Student: What surface does the binder cover on this DJ-1/PfpI family protein from Campylobacterales?

The target sequence is MARVCVPLAKGFEEIEAVSLIDVMRRGGIDVVVAGVNEELVTGANGITLKADTDIKYVIADDLDMIVLPGGWDGTYALAENPTVQQLLKEMQAKEKIVGAICAAP

The starting minibinder is SWREKVREILELIRRGEISALLFLYRIDKDGRQYPLVLAITTDGRIVIAAAEPDVSEDEVERRIFELQLEFAKHLR

Tutor: A largely hydrophobic one. The binder's first strand pairs with the target's backbone at V98 and A100, while its sheet covers target V23, M24 and I29. Every structure and outcome we discuss is computed, not measured.

Student: Would R26Y with I48P change how the binder holds the target?

Tutor: Yes, it is predicted to bind more strongly, and this becomes the working design. Binder R26 and I48, on the first and third strands, only graze target I97, whereas tyrosine and proline both pack against it. Binder L38 and I46 also settle onto target M65. Covering these nonpolar side chains plausibly helps, though neither swap can take sole credit.

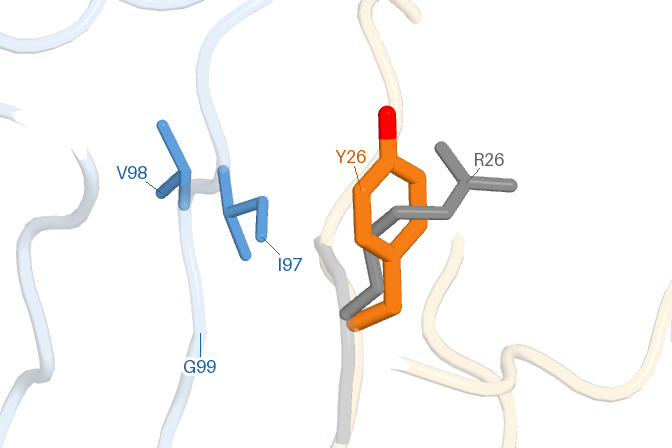
R26Y beside target I97, V98 and G99, with the old side chain gray, the new one orange and target residues blue. Each close-up shows one of several predicted models, with close polar atoms joined by dashes; the discussion ignores those that don't recur across predictions.

Student: Would you expect S19V, Y25D and I46L to help?

Tutor: No, predicted engagement seems unaffected, so we keep none. On the first strand, position 19 skims target G27 either way, and D25 keeps the backbone hydrogen bond to target A100 but gives up tyrosine's packing on C102 and A103. Binder Q33 loses its bond to target A104. Leucine at 46 reaches target A2, I29 and M65 just as isoleucine does.

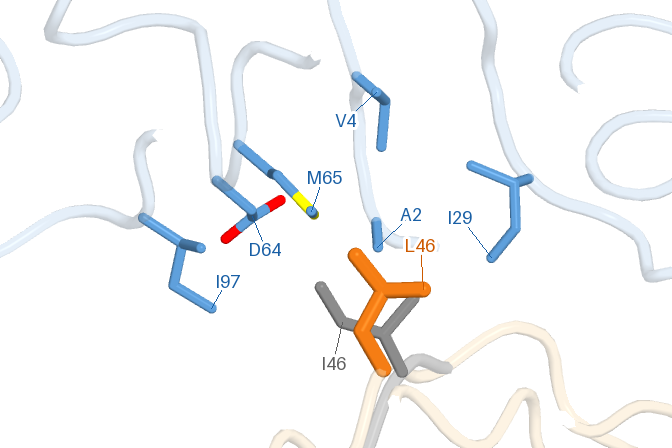
I46L near target A2, I29 and M65.

Student: Say we engineer in I27L and L38A. Gain, loss or no real change?

Tutor: No real change in predicted binding, so the working design stays. L27 keeps the first strand's backbone bonds to target Q92 and V98 and adds packing on A100. Alanine at 38, on the second strand, falls short of target M65, while binder L24 picks up target V67 and A100. The gains and losses may cancel.

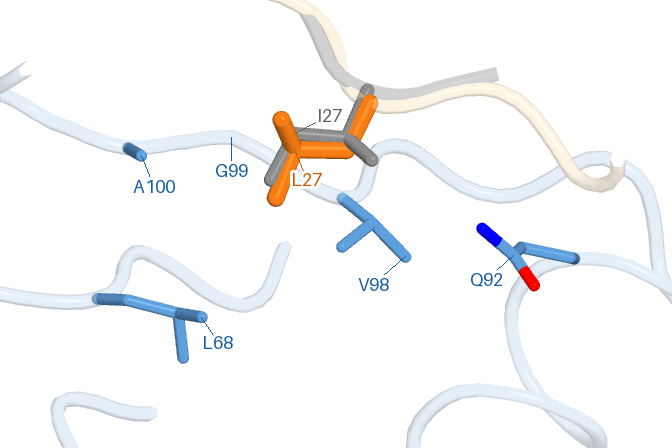
I27L near target Q92, V98 and A100.

Student: Would L36F with I46V bind any differently?

Tutor: Yes, far more weakly by prediction, with no reliable placement on the target. Binder L36, on the second strand, lies at the fringe of target M65 and I97, where a ring might crowd. Valine shortens the side chain reaching target A2, I29 and M65. Either could be responsible.

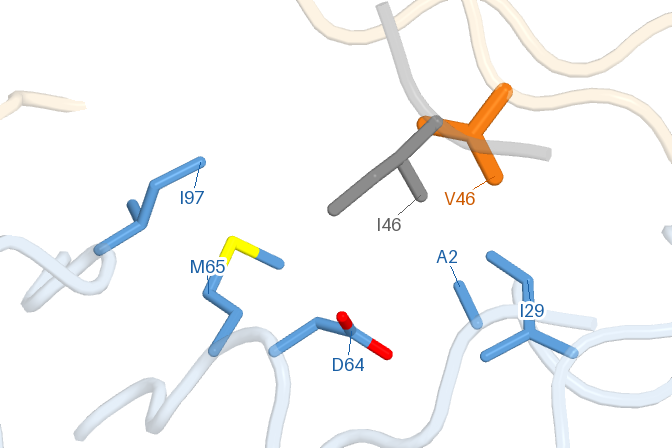
I46V near target A2, I29 and M65.

Student: Should Q33P with I46L help engagement?

Tutor: No, it looks unaffected in the prediction, and we keep neither. Proline removes the hydrogen bond from binder Q33, on the second strand, to the backbone of target A104, while L46 preserves isoleucine's contacts. That bond appears dispensable.

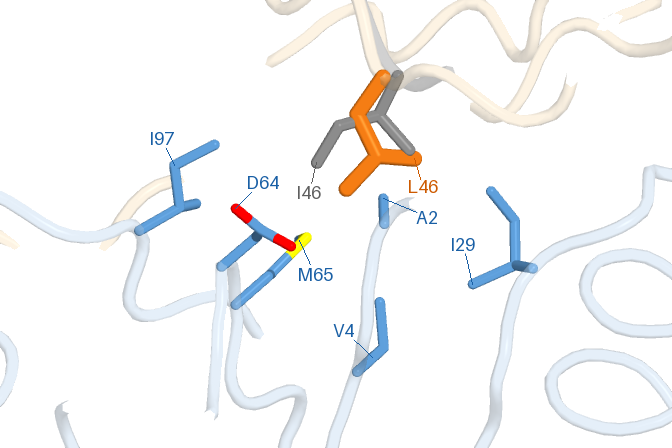
I46L beside target A2, V4, I29 and M65.

Student: Suppose we make Y26L, I27W and D28N. Gain, loss or neither?

Tutor: A large predicted loss, with the binder's position left uncertain. In the working design, this stretch packs on target I97 and V98 and hydrogen-bonds through its backbone to Q92 and V98. Tryptophan may be too bulky to let the strands pair, but its neighbours change too.

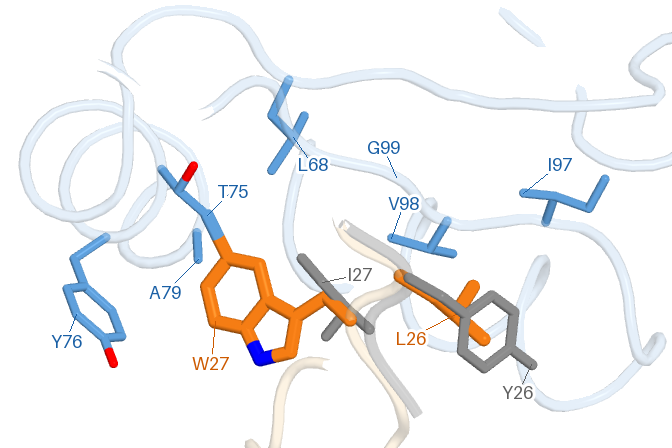
I27W and Y26L near target L68, T75, I97 and V98.

Student: Would L22F and L38Y alter binding?

Tutor: Yes, it is predicted to be far weaker, and no trustworthy complex emerges. Binder L22, on the first strand, rests against target V23 and M24, and L38 against target M65. Rigid aromatic rings may not fit where these leucines do.

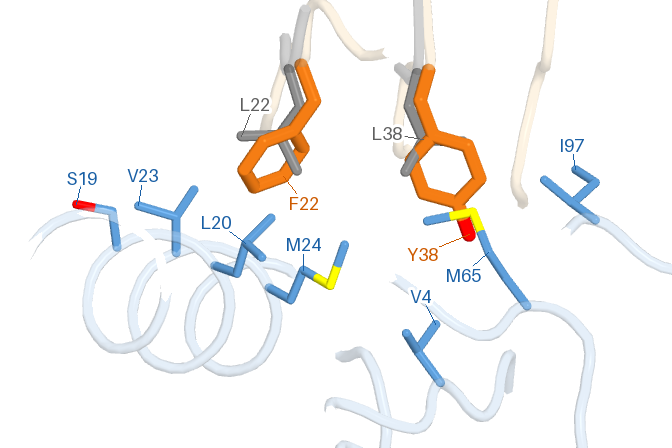
L22F and L38Y near target V23, M24 and M65.

Student: Would you expect help from D28L with I46V?

Tutor: No, they should hinder engagement severely, and the model finds no convincing arrangement. Binder D28 bonds to target Q92 through its backbone, which leucine could also do, so that contact doesn't explain it. Both variants carrying V46 fare very badly, which casts suspicion on shortening it without isolating the cause.

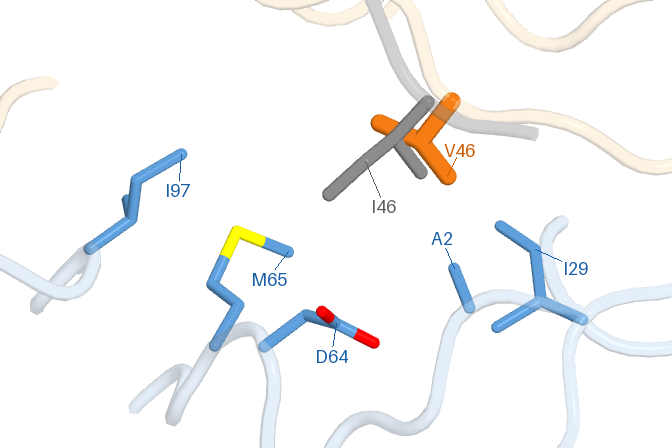
I46V beside target A2, I29, M65 and I97.

Student: Say we put in L24A and Q33V. Which way does binding go?

Tutor: A large loss is predicted. Binder L24, on the first strand, packs on target I101, which alanine hardly reaches. V33 drops the bond to target A104, and packing fades between binder Y25 and target A103, and between binder I46 and target M65. Since losing the A104 bond is tolerated elsewhere, I suspect the missing leucine.

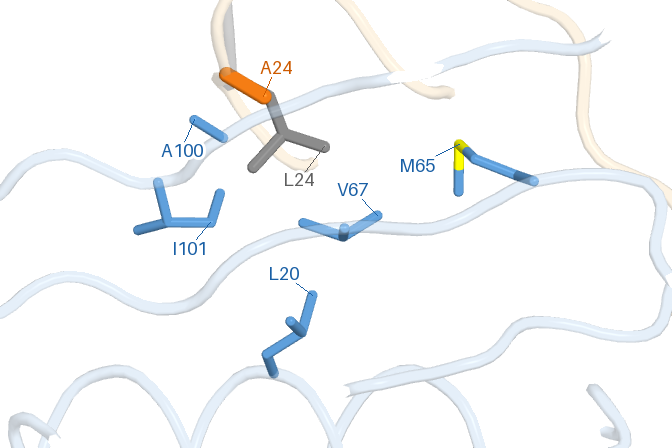
L24A near target V67, A100 and I101.

Student: Would L22M, L24K and G44A make a difference?

Tutor: Yes, predicted binding is far weaker, with no dependable fit. Methionine is more flexible than the leucine against target V23 and M24, and lysine brings a charge toward nonpolar target I101. Binder G44, on the third strand, makes a backbone bond with target A2, where a methyl group might intrude. We can't separate these possibilities.

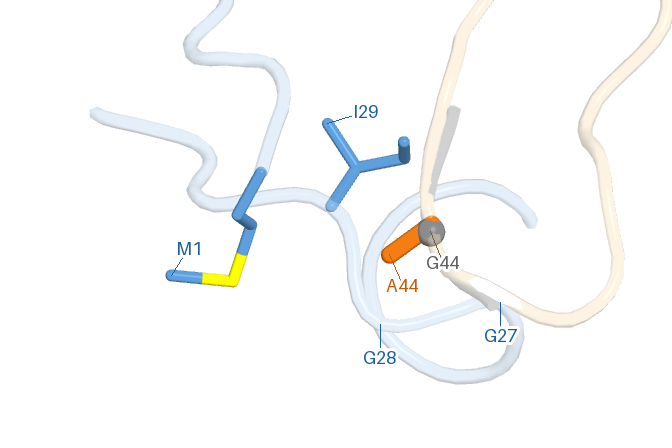
G44A near target M1, G27, G28 and I29.

Student: Do you expect L24I, K29S and I40V to help?

Tutor: No, they should hinder engagement, though less drastically. I24 still packs on target I101, but serine in the binder's loop only brushes target Q92, where lysine lies against it. V40, on the second strand, keeps target G27 and I29 yet loses M24. The shorter side chains probably leave the surface less well covered.

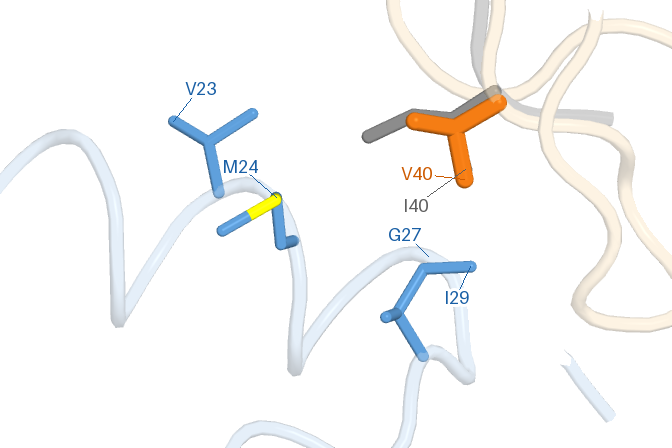
I40V near target V23, M24, G27 and I29.

Student: Say we introduce K5N, Y25D and L69A. Gain, loss or no change?

Tutor: A predicted gain, and all three enter the working design. Positions 5 and 69 sit in the binder's helices and make no lasting target contact before or after. D25 keeps its backbone bond to target A100 while shedding the packing on C102 and A103, and binder Q33 loses target A104. The contacts don't explain this gain, and Y25D also appears in an earlier neutral variant.

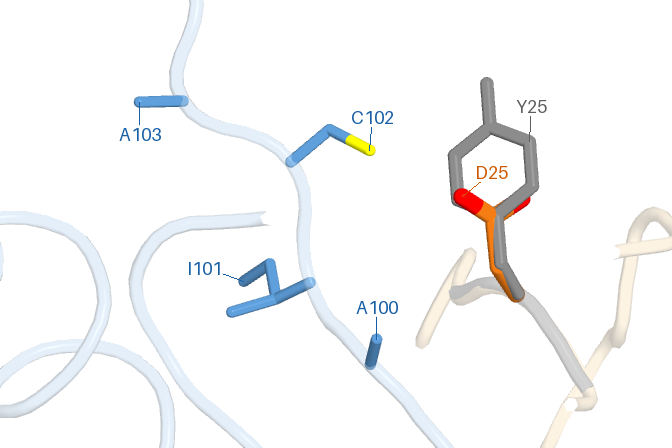
Y25D near target A100, I101, C102 and A103.

Student: Would D25Y, Y26D and I46L shift binding from there?

Tutor: Yes, it is predicted to weaken, so we pass over them. Y25 regains target C102 and A103, and L46 keeps isoleucine's contacts. Position 26 now only grazes target I97 and V98, with either residue. Aspartate may be unwelcome beside those nonpolar side chains, but the contacts don't settle it.

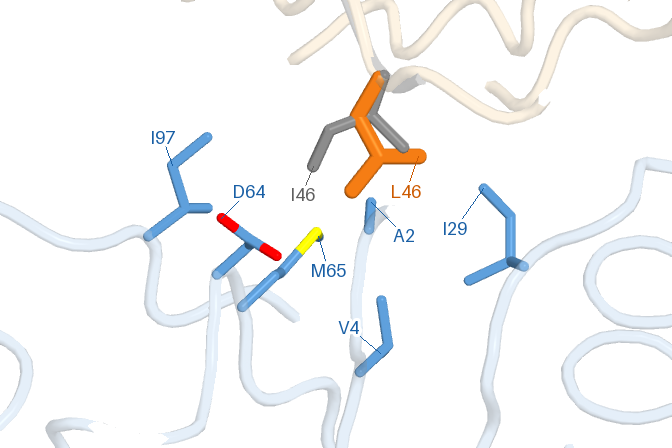
I46L among target A2, I29, D64 and M65.

Student: Would you expect L24K, D25E and R45S to aid engagement?

Tutor: No, they should hinder it greatly, and the predicted placement is unreliable. Glutamate could in principle keep the backbone bond to target A100, and binder R45, on the third strand, scarcely meets target A2 and I29. Lysine replacing the leucine against target I101 is the likeliest culprit, as burying a charge is costly.

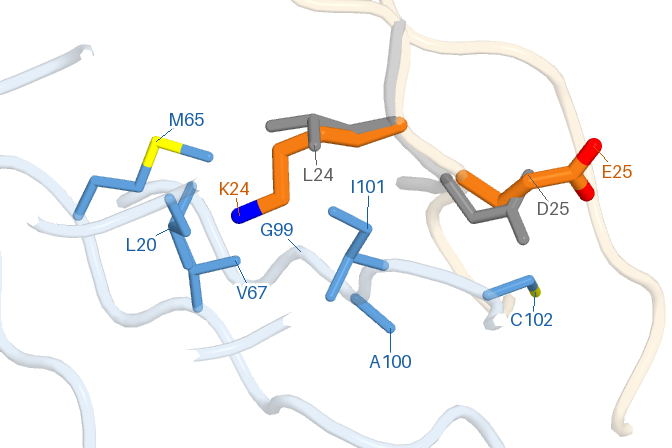
L24K and D25E laid onto the earlier design's pose, near target V67, A100 and I101.

Student: Suppose we add Q33M, I46L and R76Q. Gain, loss or neither?

Tutor: A predicted gain, and the working design takes all three. Binder Q33 by now only skims target A100 and C102, whereas methionine packs on target W72. L46 holds target A2 and I29 but releases M65, and the binder's terminal residue stays clear of the target either way. Binder L36 gains target I97, and binder I40 gains target V23. Flexible, nonpolar methionine suits a tryptophan ring, so it is a plausible contributor.

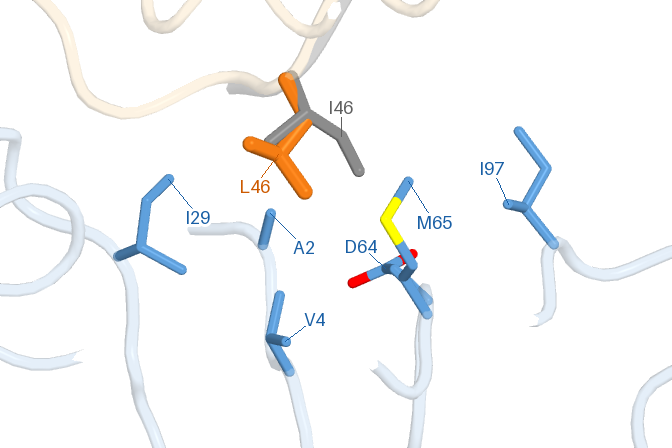
I46L near target A2, V4, I29 and I97.

Student: Would K29S, L38F and T41G leave binding any different?

Tutor: Yes, far weaker in the prediction, with no credible docking. Serine shortens the side chain against target Q92, and phenylalanine puts a ring against target M65, as tyrosine does in another poor variant. Binder T41 hardly contacts target G27, but glycine could loosen the second strand.

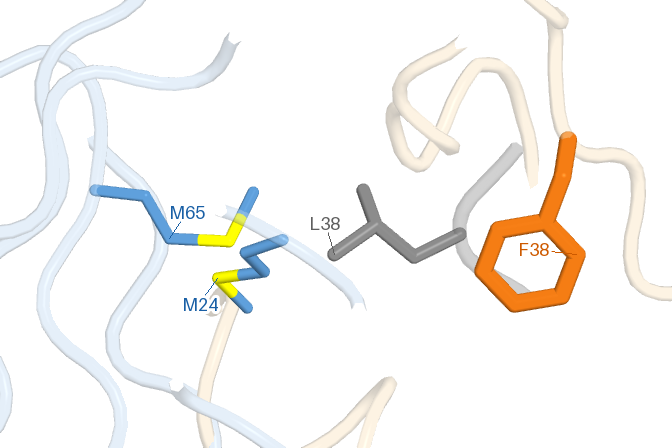
L38F laid onto the earlier design's pose, near target M24 and M65.

Student: Which design comes out best overall?

Tutor: The one carrying K5N, Y25D, R26Y, Q33M, I46L, I48P, L69A and R76Q. It is predicted to bind far better than the start, with a confidently modelled interface.

Its sequence is SWRENVREILELIRRGEISALLFLDYIDKDGRMYPLVLAITTDGRLVPAAAEPDVSEDEVERRIFELQAEFAKHLQ

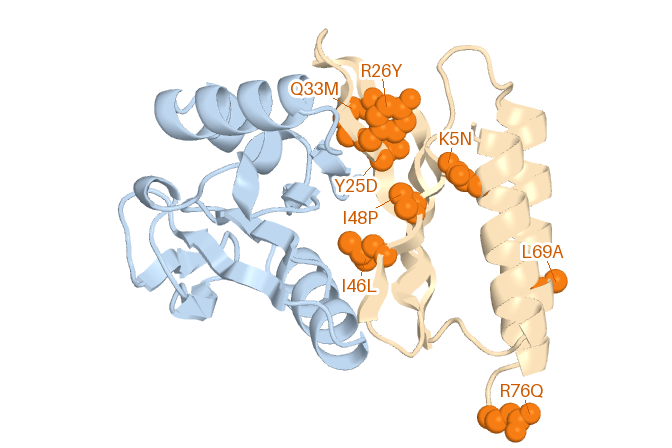
The final complex, with the target pale blue, the binder pale orange and side chains that differ from the start as orange spheres.

Student: So what does this target want from a binder?

Tutor: The predictions favor backbone pairing supported by snug nonpolar packing. Binder positions 25, 27 and 28 hydrogen-bond through their backbones to target A100, V98 and Q92, and G44 does so with target A2. Position 25 does well without a ring.

Around these, they favor medium aliphatic side chains: binder L22 and I40 on the target helix around V23, L24 by target I101, isoleucine or leucine at 27 on target V98 and at 46 on target I29, and L38 on target M65, although alanine is tolerated there. Binder Y26, L36 and P48 lie by target I97, M33 meets target W72, and the long K29 side chain rests on target Q92.

They disfavor variants with aromatic rings at binder 22, 27, 36 or 38, lysine or alanine at 24, aspartate at 26, serine at 29, or valine at 40 or 46. Those swaps all come with others, so each individual warning remains an inference.